The starting design is an 87-residue minibinder that sets two helices against a TIR domain protein from Stratiformator vulcanicus.

Target: MPRPTSRKRKKSGQEDDAEFRVFVSHATYDKFLAKVICEKIEACHENATTFRDDRDINGGDVIPEAIRDAIKQCHEFCVIMTPESAERPWVHYEMGMADMRDDVQIVPFFYHAEPNNLPAFVTRRRGYQLDEIDDYLEDLVGRIERKIT

Starting binder: MREEKEKRFMEHMAMQLEWIIKQMKKEGGDTPEQRRRGIELLKEFKEYMKEQYEKYIGDPDDDEDEKDRKDSYEIFDLIFDELIKEQ

Structure prediction before any mutation:
């Protein structure tokens, strides 16, 4: 990563060190679930921000740099696992990019998804049933507080 | 086949709606503000559902597609009007 010059660097955000960035991966059909989940995440703590890709991306498309950068820069990677997302190569590709990082919390939310059809790196992660969203939010607040202190 | 696609679509939308309704009821939903937010979410989901239906079920090569879409949207409106009354 090129280092900005300290003499001319423009500040784009004053609390970047305090920001906790959560990437939310989902299939297009699950976009409304993702919207509500992101709203809950952003409401649980003032430093929480979310990113989700709302674009329709066809198989074979080049990954936009913004998506790649968001996954590289997130502190937590959430994925909504439903019957629809289990079949979408794009969601699996995003999970694979996040799984390459050793320093990111990867959190699957399971909703009507069958675990035996999912990759082992997903099923071995500590995940939540989607109905347990409030338990996740409590745990998330704890992680955010540890980061900023 | 359209009938099979539509069945899967409706099942998937019902799954999402089920979760949304659970979240609304979980917060108690007793205040006017909570009730207003719940109604807003249901209206937003209805429009989202119409959007997805048009995108994934619609068939511009079928001469009767416009009628089929309008019939479906009327059914969606009736369902959501009833859900909103129950809130």
């Amino acid at each position: 990563m090129p280092r900005p010059t300290s003499r001319k660097r423009k500040k784009s955000g004053q609390e970047d060190d305090a920001e906790f960035r959560v990437f939310v991966s989902h299939a297009t059909y699950d976009k409304f679930l993702a919207k509500v989940i992101c709203e809950k995440i952003e409401a649980c703590h003032e430093n929480a921000t979310t990113f989700r890709d709302d674009r329709d991306i066809n198989g074979g498309d080049v990954i936009p740099e913004a998506i790649r950068d968001a996954i590289k820069q997130c502190h937590e990677f959430c994925v909504i696992m439903t019957p629809e997302s289990a079949e979408r190569p794009w969601v699996h590709y995003e999970m694979g990019m996040a799984d390459m990082r050793d320093d990111v919390q990867i959190v699957p939310f399971f909703y009507h998804a069958e675990p035996n059809n999912l990759p082992a790196f997903v099923t071995r992660r500590r995940g939540y049933q989607l109905d347990e969203i409030d338990d996740y939010l409590e745990d998330l607040v704890g992680r955010i507080e540890r980061k900023i202190t | 086949m359209r009938e099979e696609k539509e069945k899967r679509f409706m099942e998937h939308m019902a799954m999402q709606l089920e979760w949304i309704i659970k979240q609304m009821k979980k917060e108690g939903g007793d205040t006017p503000e909570q009730r207003r937010r719940g109604i807003e979410l249901l209206k937003e989901f209805k429009e989202y559902m119409k959007e997805q239906y048009e995108k994934y079920i619609g068939d511009p090569d079928d001469d009767e597609d416009e009628k089929d879409r309008k019939d479906s949207y009327e059914i969606f409106d009736l369902i959501f009007d009833e859900l909103i009354k129950e809130q």

The binder's first helix runs from target Y29 and D30 to a hydrophobic patch around L33 and Y111, where binder W19 rests. Its second helix covers target F32. All structures and binding effects here come from computation, not measurement. Each mutant makes swaps in the working design, the best binder so far, and is compared with it.

Q: Binder M15 touches target T82, Y111 and H112, Y48 touches target K31, F32 and the Y29 backbone, and Q52 grazes target T28 and Y29. Is M15I+Y48A+Q52K predicted to strengthen or weaken binding?

A: Predicted to weaken it greatly. I15 loses target T82, A48 keeps only F32, and K52 meets Y29. Alanine may cover too little surface, and lysine may sit poorly near target K31.

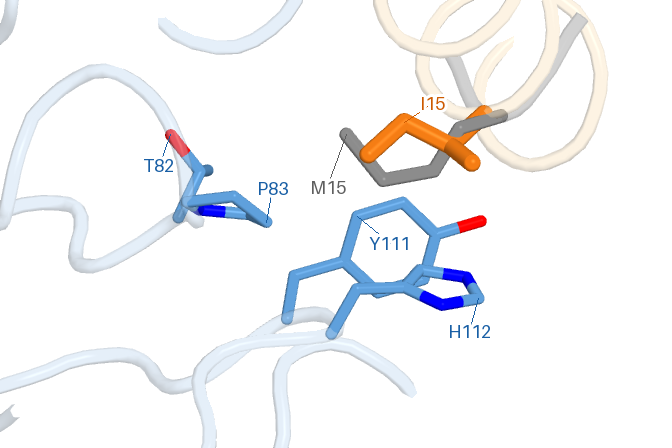
M15I beside target T82, P83, Y111 and H112, with the old side chain gray, the new one orange and target residues blue. Here and below, any dashes link polar atoms that lie close in one sampled model; the text follows the consensus of the predictions, so the two can differ.

Q: Binder E44 lies on target F32 and pairs with K35, while E18 brushes target Y111 and H112 and Q52 brushes T28 and Y29. Weaker or stronger in the prediction: the binder with E18A+E44T+Q52I?

A: Much weaker. No reliable pose emerges, so contacts cannot say which swap matters.

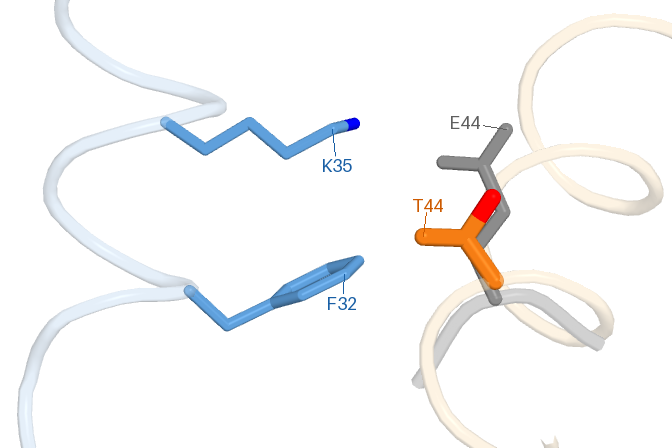
E44T, overlaid on the earlier pose, with target F32 and K35.

Q: Binder L41 rests on target F32, and binder Y56 on target Y29. Would L41A+Y56P be a predicted step backward?

A: Yes, modelled binding worsens. A41 hardly reaches the target and P56 makes no lasting contact. Both target rings lose a partner, and proline probably disturbs the helix.

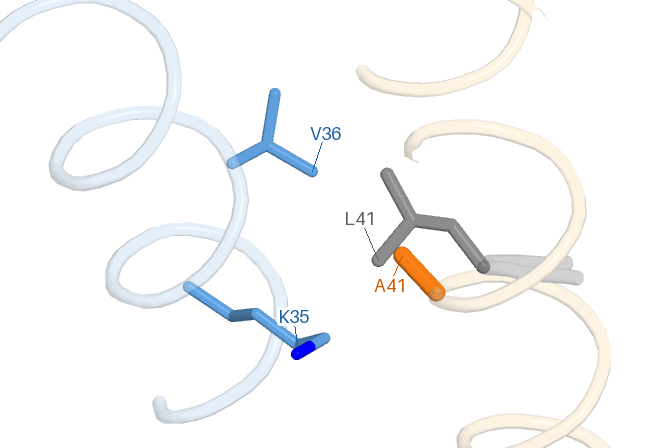
L41A near target K35 and V36, with the old binder overlaid on the new pose.

Q: Binder K22, K26 and R37 form salt bridges with target D131, D134 and E39, respectively. Statement: K22R+K26V+R37K would impair predicted recognition. True?

A: True, it is expected to suffer. R22 keeps its bridge and adds a hydrogen bond to target Y111, but V26 only skims D134 and K37 lets go of E39. The lost pairings may contribute, as may binder H12 releasing the target Y29 backbone.

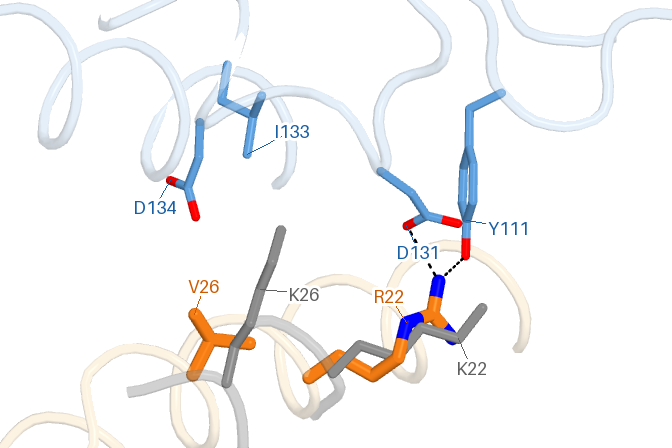
K22R and K26V with target Y111, D131, I133 and D134.

Q: Binder Q16 and Y48 both hydrogen-bond to the target Y29 backbone, with Q16 also touching L33 and Y48 touching K31 and F32. Binder Q52 sits at the fringe. Any predicted binding penalty from Q16N+Y48N+Q52L?

A: None; it's a predicted bonus, and this becomes the working design. N16 keeps the old contacts and adds a hydrogen bond to target D30, while N48 retains only F32. L52 settles against target Y29, as do binder F9 and M13. The shorter amide and the nonpolar cover plausibly suit this loop, though no swap can take sole credit.

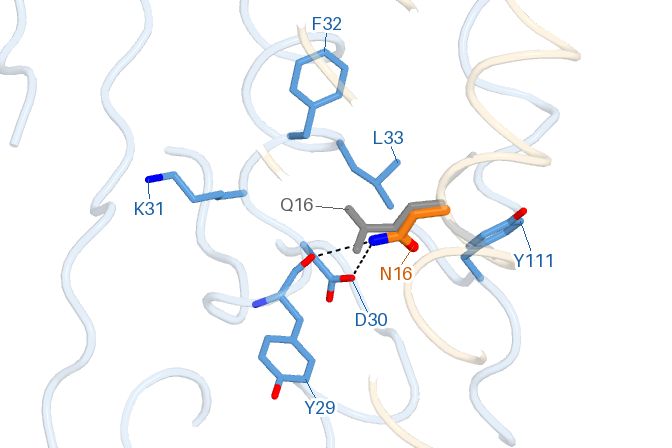
Q16N among target Y29, D30, K31, F32, L33 and Y111.

Q: Binder K26 pairs with target D134, and binder N48 touches target F32. Is K26H+N48V predicted to bind better than, worse than or the same as the working design?

A: Better, in the prediction, so both swaps carry forward. H26 has no stable partner, but V48 contacts target K31 as well as F32, and binder L52 now reaches K31 too. Valine likely suits the phenyl ring and lysine's hydrocarbon stem, while the D134 bridge looks dispensable.

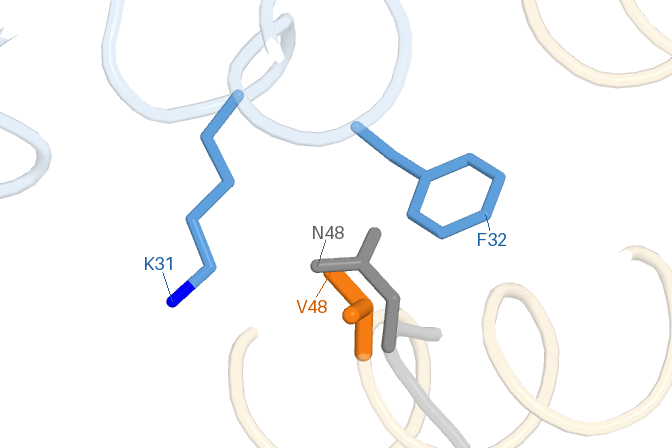
N48V with target K31 and F32.

Q: Binder W19 spans target L33, V36, I37, Y111 and L130, hydrogen-bonding to Y111 and the L130 backbone. Binder K22 pairs with target D131. Is W19I+K22I predicted to strengthen or weaken binding?

A: Predicted to weaken it sharply. I19 loses target V36, I37 and the hydrogen bonds, and I22 touches D131 without offering a charge. Isoleucine seems too small for this patch, and it lacks tryptophan's ring NH.

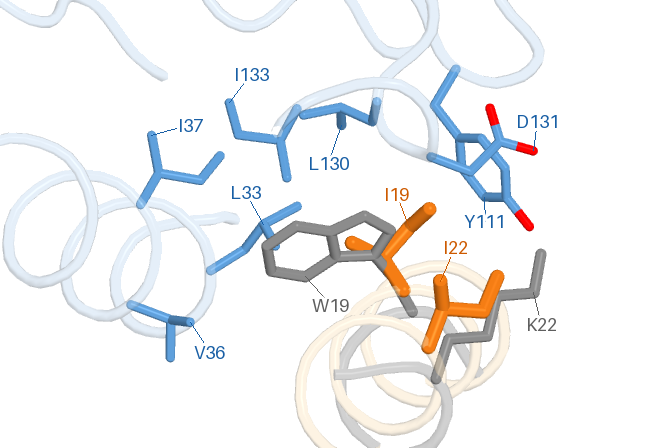
W19I and K22I with target L33, V36, I37, Y111, L130, D131 and I133.

Q: Binder H12 lies against target Y29 and E84 and hydrogen-bonds to D30, while binder E44 contacts target F32 and K35. Weaker or stronger, as modelled: the binder with H12A+E44D?

A: Far weaker. A12 keeps only target Y29, and D44 only F32. Binder N16 also loses its bond to target D30, so leaving that carboxylate without either partner is a plausible cause.

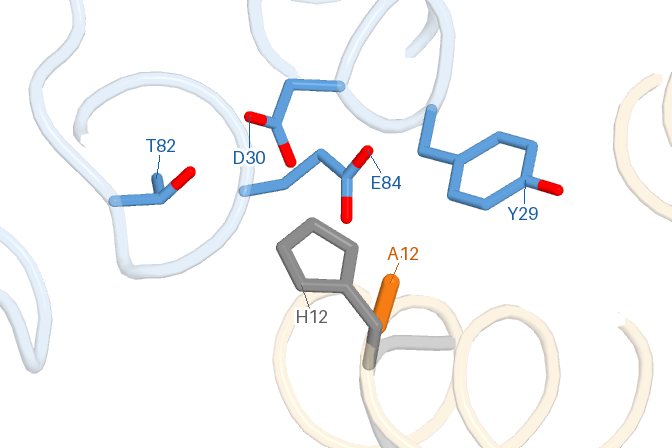
H12A with target Y29, D30, T82 and E84.

Q: Binder F9 leans on target Y29, binder M15 on target P83, Y111 and H112, and binder K55 has no regular partner. Would F9L+M15L+K55E be a step backward in predicted binding?

A: Yes, a large one. The model cannot place this mutant with confidence, leaving the cause open.

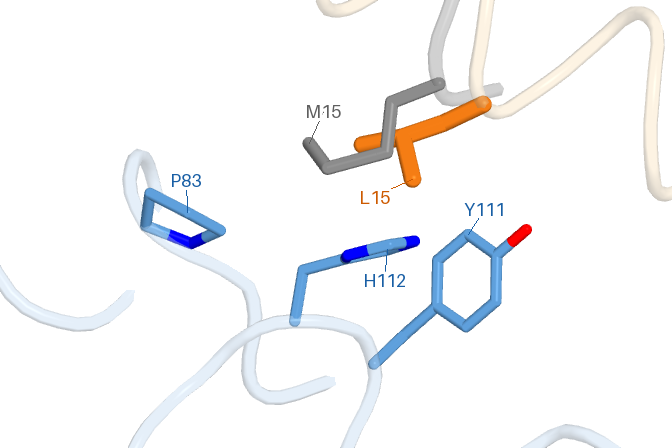
M15L, overlaid on the earlier pose, with target P83, Y111 and H112.

Q: Binder K5 has no lasting target contact, and binder E44 touches target F32 and pairs with K35. Statement: K5E+E44D would impair predicted recognition. True?

A: Not true; predicted recognition stays steady, and the working design stands. E5 remains free, and D44 keeps target F32 without the K35 bridge. That bridge appears optional, which points to H12A as the likelier problem in H12A+E44D.

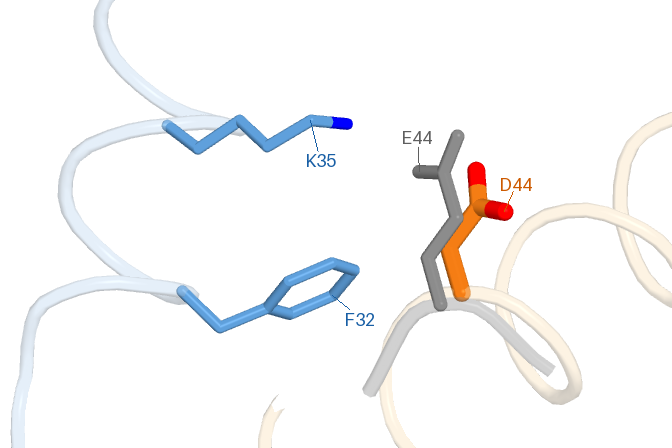
E44D with target F32 and K35.

Q: Binder N16 hydrogen-bonds to target D30 and the Y29 backbone, and binder F45 meets target F32. Any computed binding penalty from N16F+F45Y?

A: Yes, a heavy one, with no dependable pose. Phenylalanine cannot make asparagine's hydrogen bonds and may crowd the loop, but tyrosine could share the blame.

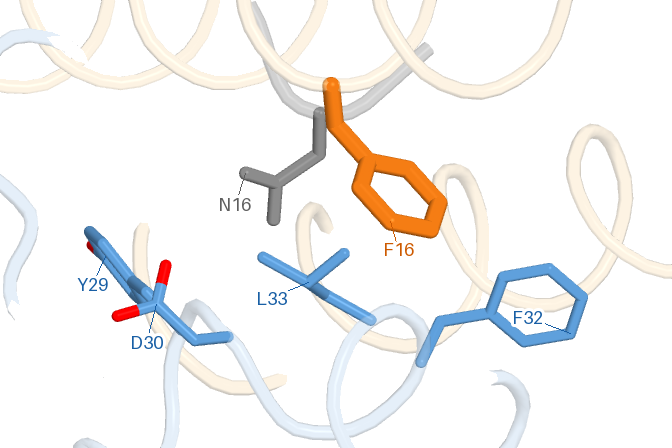
N16F with target Y29, D30, F32 and L33.

Q: Binder F9 touches target Y29, M15 touches target P83, Y111 and H112, and N16 bonds to target Y29 and D30. Is F9V+M15N+N16F predicted to be better, worse or the same?

A: Much worse, and again the modelled placement is uncertain. Sharing N16F with the previous mutant makes that swap suspect, though shrinking the nonpolar side chains at 9 and 15 may also cost.

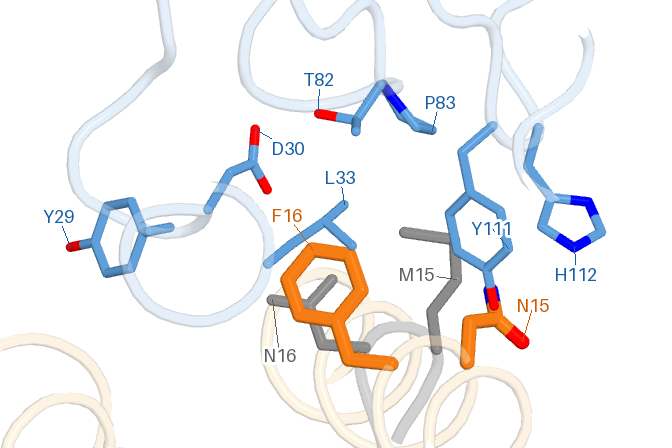
N16F and M15N with target Y29, D30, L33, T82, P83, Y111 and H112.

Q: Binder M15 both contacts target Y111 and hydrogen-bonds to it through its backbone, while binder F45 rests on target F32. Is M15L+F45W predicted to strengthen or weaken binding?

A: Predicted to weaken it substantially. L15 keeps target P83 and H112 but loses Y111, and W45 still meets F32. Leucine's shape may fit poorly, or tryptophan may be too bulky.

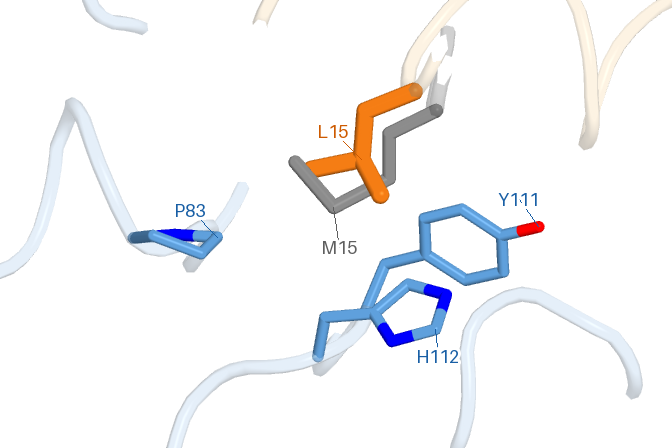
M15L with target P83, Y111 and H112.

Q: Binder E44 and F45 both cover target F32, and E44 also pairs with K35. Weaker or stronger by prediction: the binder with E44Y+F45I?

A: Weaker by a wide margin. The binder shifts position, neither new residue holds a contact, and binder L41 leaves target F32 as well. The cluster around that ring probably helps fix the binder's orientation.

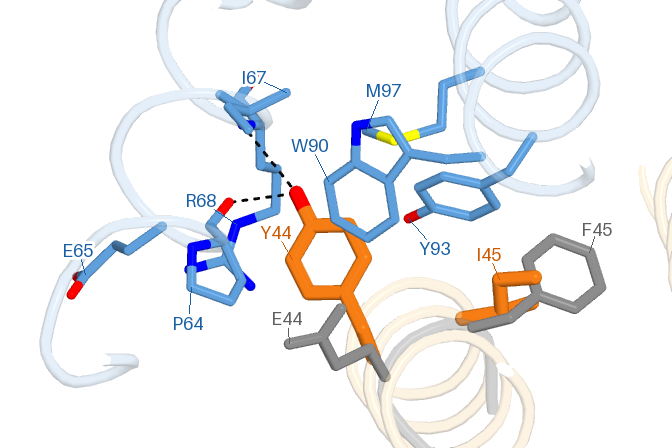
E44Y and F45I, with the old binder overlaid on the new pose, near target P64, E65, I67, R68, W90, Y93 and M97.

Q: Binder M15 sits by target P83, Y111 and H112, E44 by target F32 and K35, and L52 on target Y29 and K31. Would M15F+E44K+L52V be a predicted step backward?

A: Yes, modelled binding worsens severely, and no trustworthy pose remains. K44 might repel target K35, but poor fit at 15 or 52 is also possible.

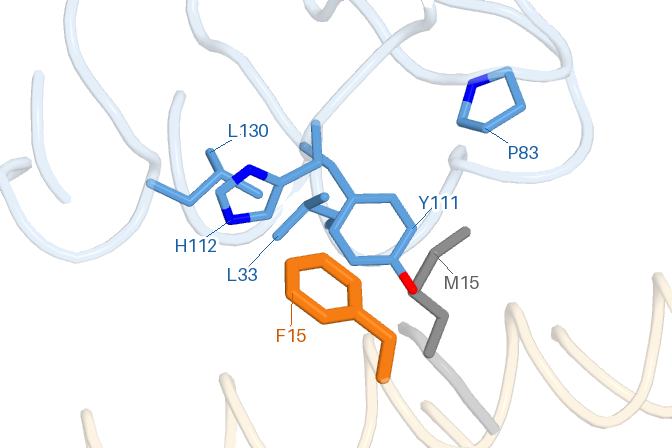
M15F with target L33, P83, Y111, H112 and L130.

Q: Binder M15 contacts target P83, Y111 and H112, while binder Y56 touches target T28 and Y29 and hydrogen-bonds to target D56. Statement: M15I+Y56V would impair predicted recognition. True?

A: Not true; it is expected to hold about level, so the working design is kept. I15 touches the same residues as methionine, while V56 keeps only target Y29. Both seem tolerated, suggesting that the first mutant suffered more from Y48A or Q52K.

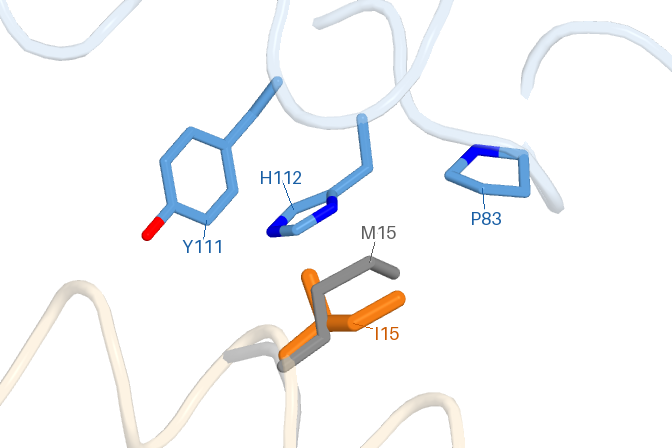
M15I with target P83, Y111 and H112.

Q: Binder H12 engages target Y29, D30 and E84, Q23 hydrogen-bonds to target K40, and I57 just reaches target Y29. Any predicted penalty from H12F+Q23R+I57M?

A: Yes, a steep one, with the pose left in doubt. Possible reasons are that F12 cannot hydrogen-bond to target D30 and that R23 brings positive charge toward target K40.

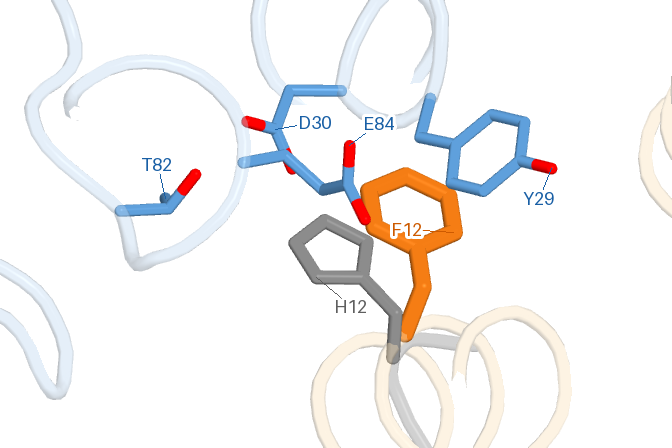
H12F, overlaid on the earlier pose, with target Y29, D30, T82 and E84.

Q: Binder L41 and E44 lie on target F32, and binder L52 on target Y29 and K31. Is L41I+E44D+L52F predicted to be better, worse or the same?

A: Far worse, with no convincing modelled pose. Since E44D was tolerated earlier, branching at 41 or bulk at 52 is the likelier cause.

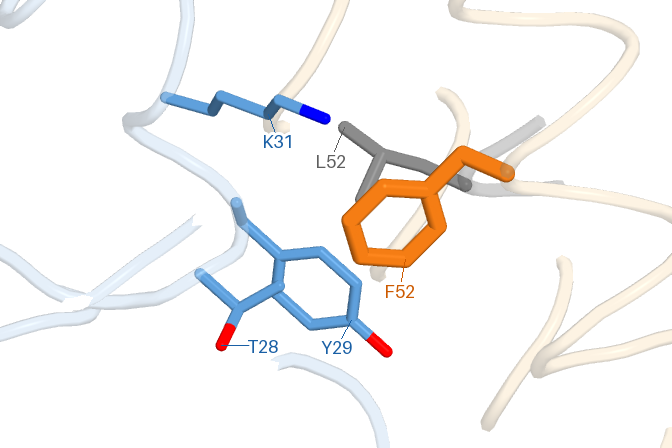
L52F with target T28, Y29 and K31.

Q: Binder H12 and M13 both touch target Y29, and H12 also contacts E84 and bonds to D30. Is H12R+M13W predicted to strengthen or weaken binding?

A: Predicted to weaken it. R12 gains a salt bridge with target E84 but gives up D30, and W13 only grazes Y29. The new charge pair apparently does not make up for those losses.

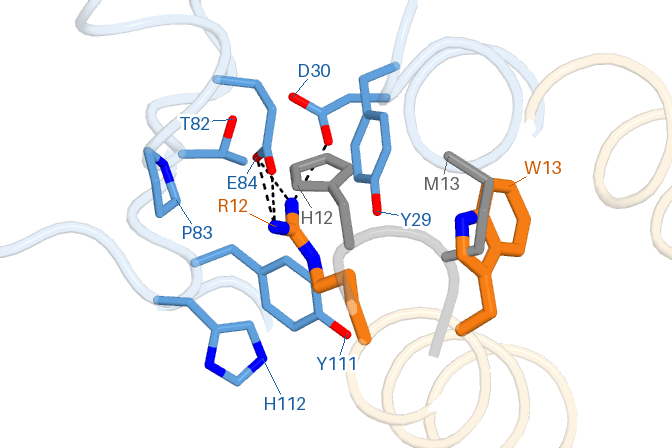
H12R and M13W with target Y29, D30, T82, P83, E84, Y111 and H112.

The best design overall carries Q16N+K26H+Y48V+Q52L relative to the start. It is predicted to bind better, with a confidently modelled interface.

Final binder: MREEKEKRFMEHMAMNLEWIIKQMKHEGGDTPEQRRRGIELLKEFKEVMKELYEKYIGDPDDDEDEKDRKDSYEIFDLIFDELIKEQ

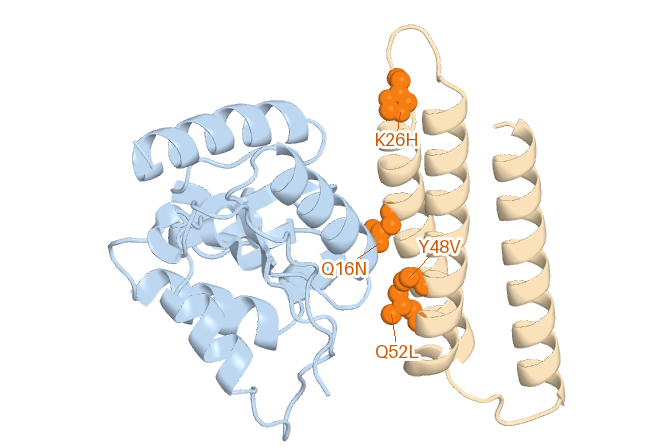
The final complex, with the target pale blue, the binder pale orange and side chains that differ from the start as orange spheres.

Because swaps came in groups, the preferences at single positions are inferences. On the binder's first helix, the predictions favor tryptophan at 19 for the target's L33, V36, I37, Y111 and L130 patch, with lysine at 22 facing target D131. They favor histidine at 12 and asparagine at 16 as hydrogen-bond partners for target D30, and methionine or isoleucine at 15 against target Y111.

On the second helix, they favor nonpolar cover for target Y29, K31 and F32, supplied by binder L41, F45, V48 and L52. Glutamate or aspartate serves at 44, and the salt bridges to target K35 and D134 look expendable.

The predictions argue against shrinking binder W19 or L41, replacing H12 or F45, and putting leucine at 15, phenylalanine at 16 or proline at 56. They also caution against placing positive charge beside target K31, K35 or K40.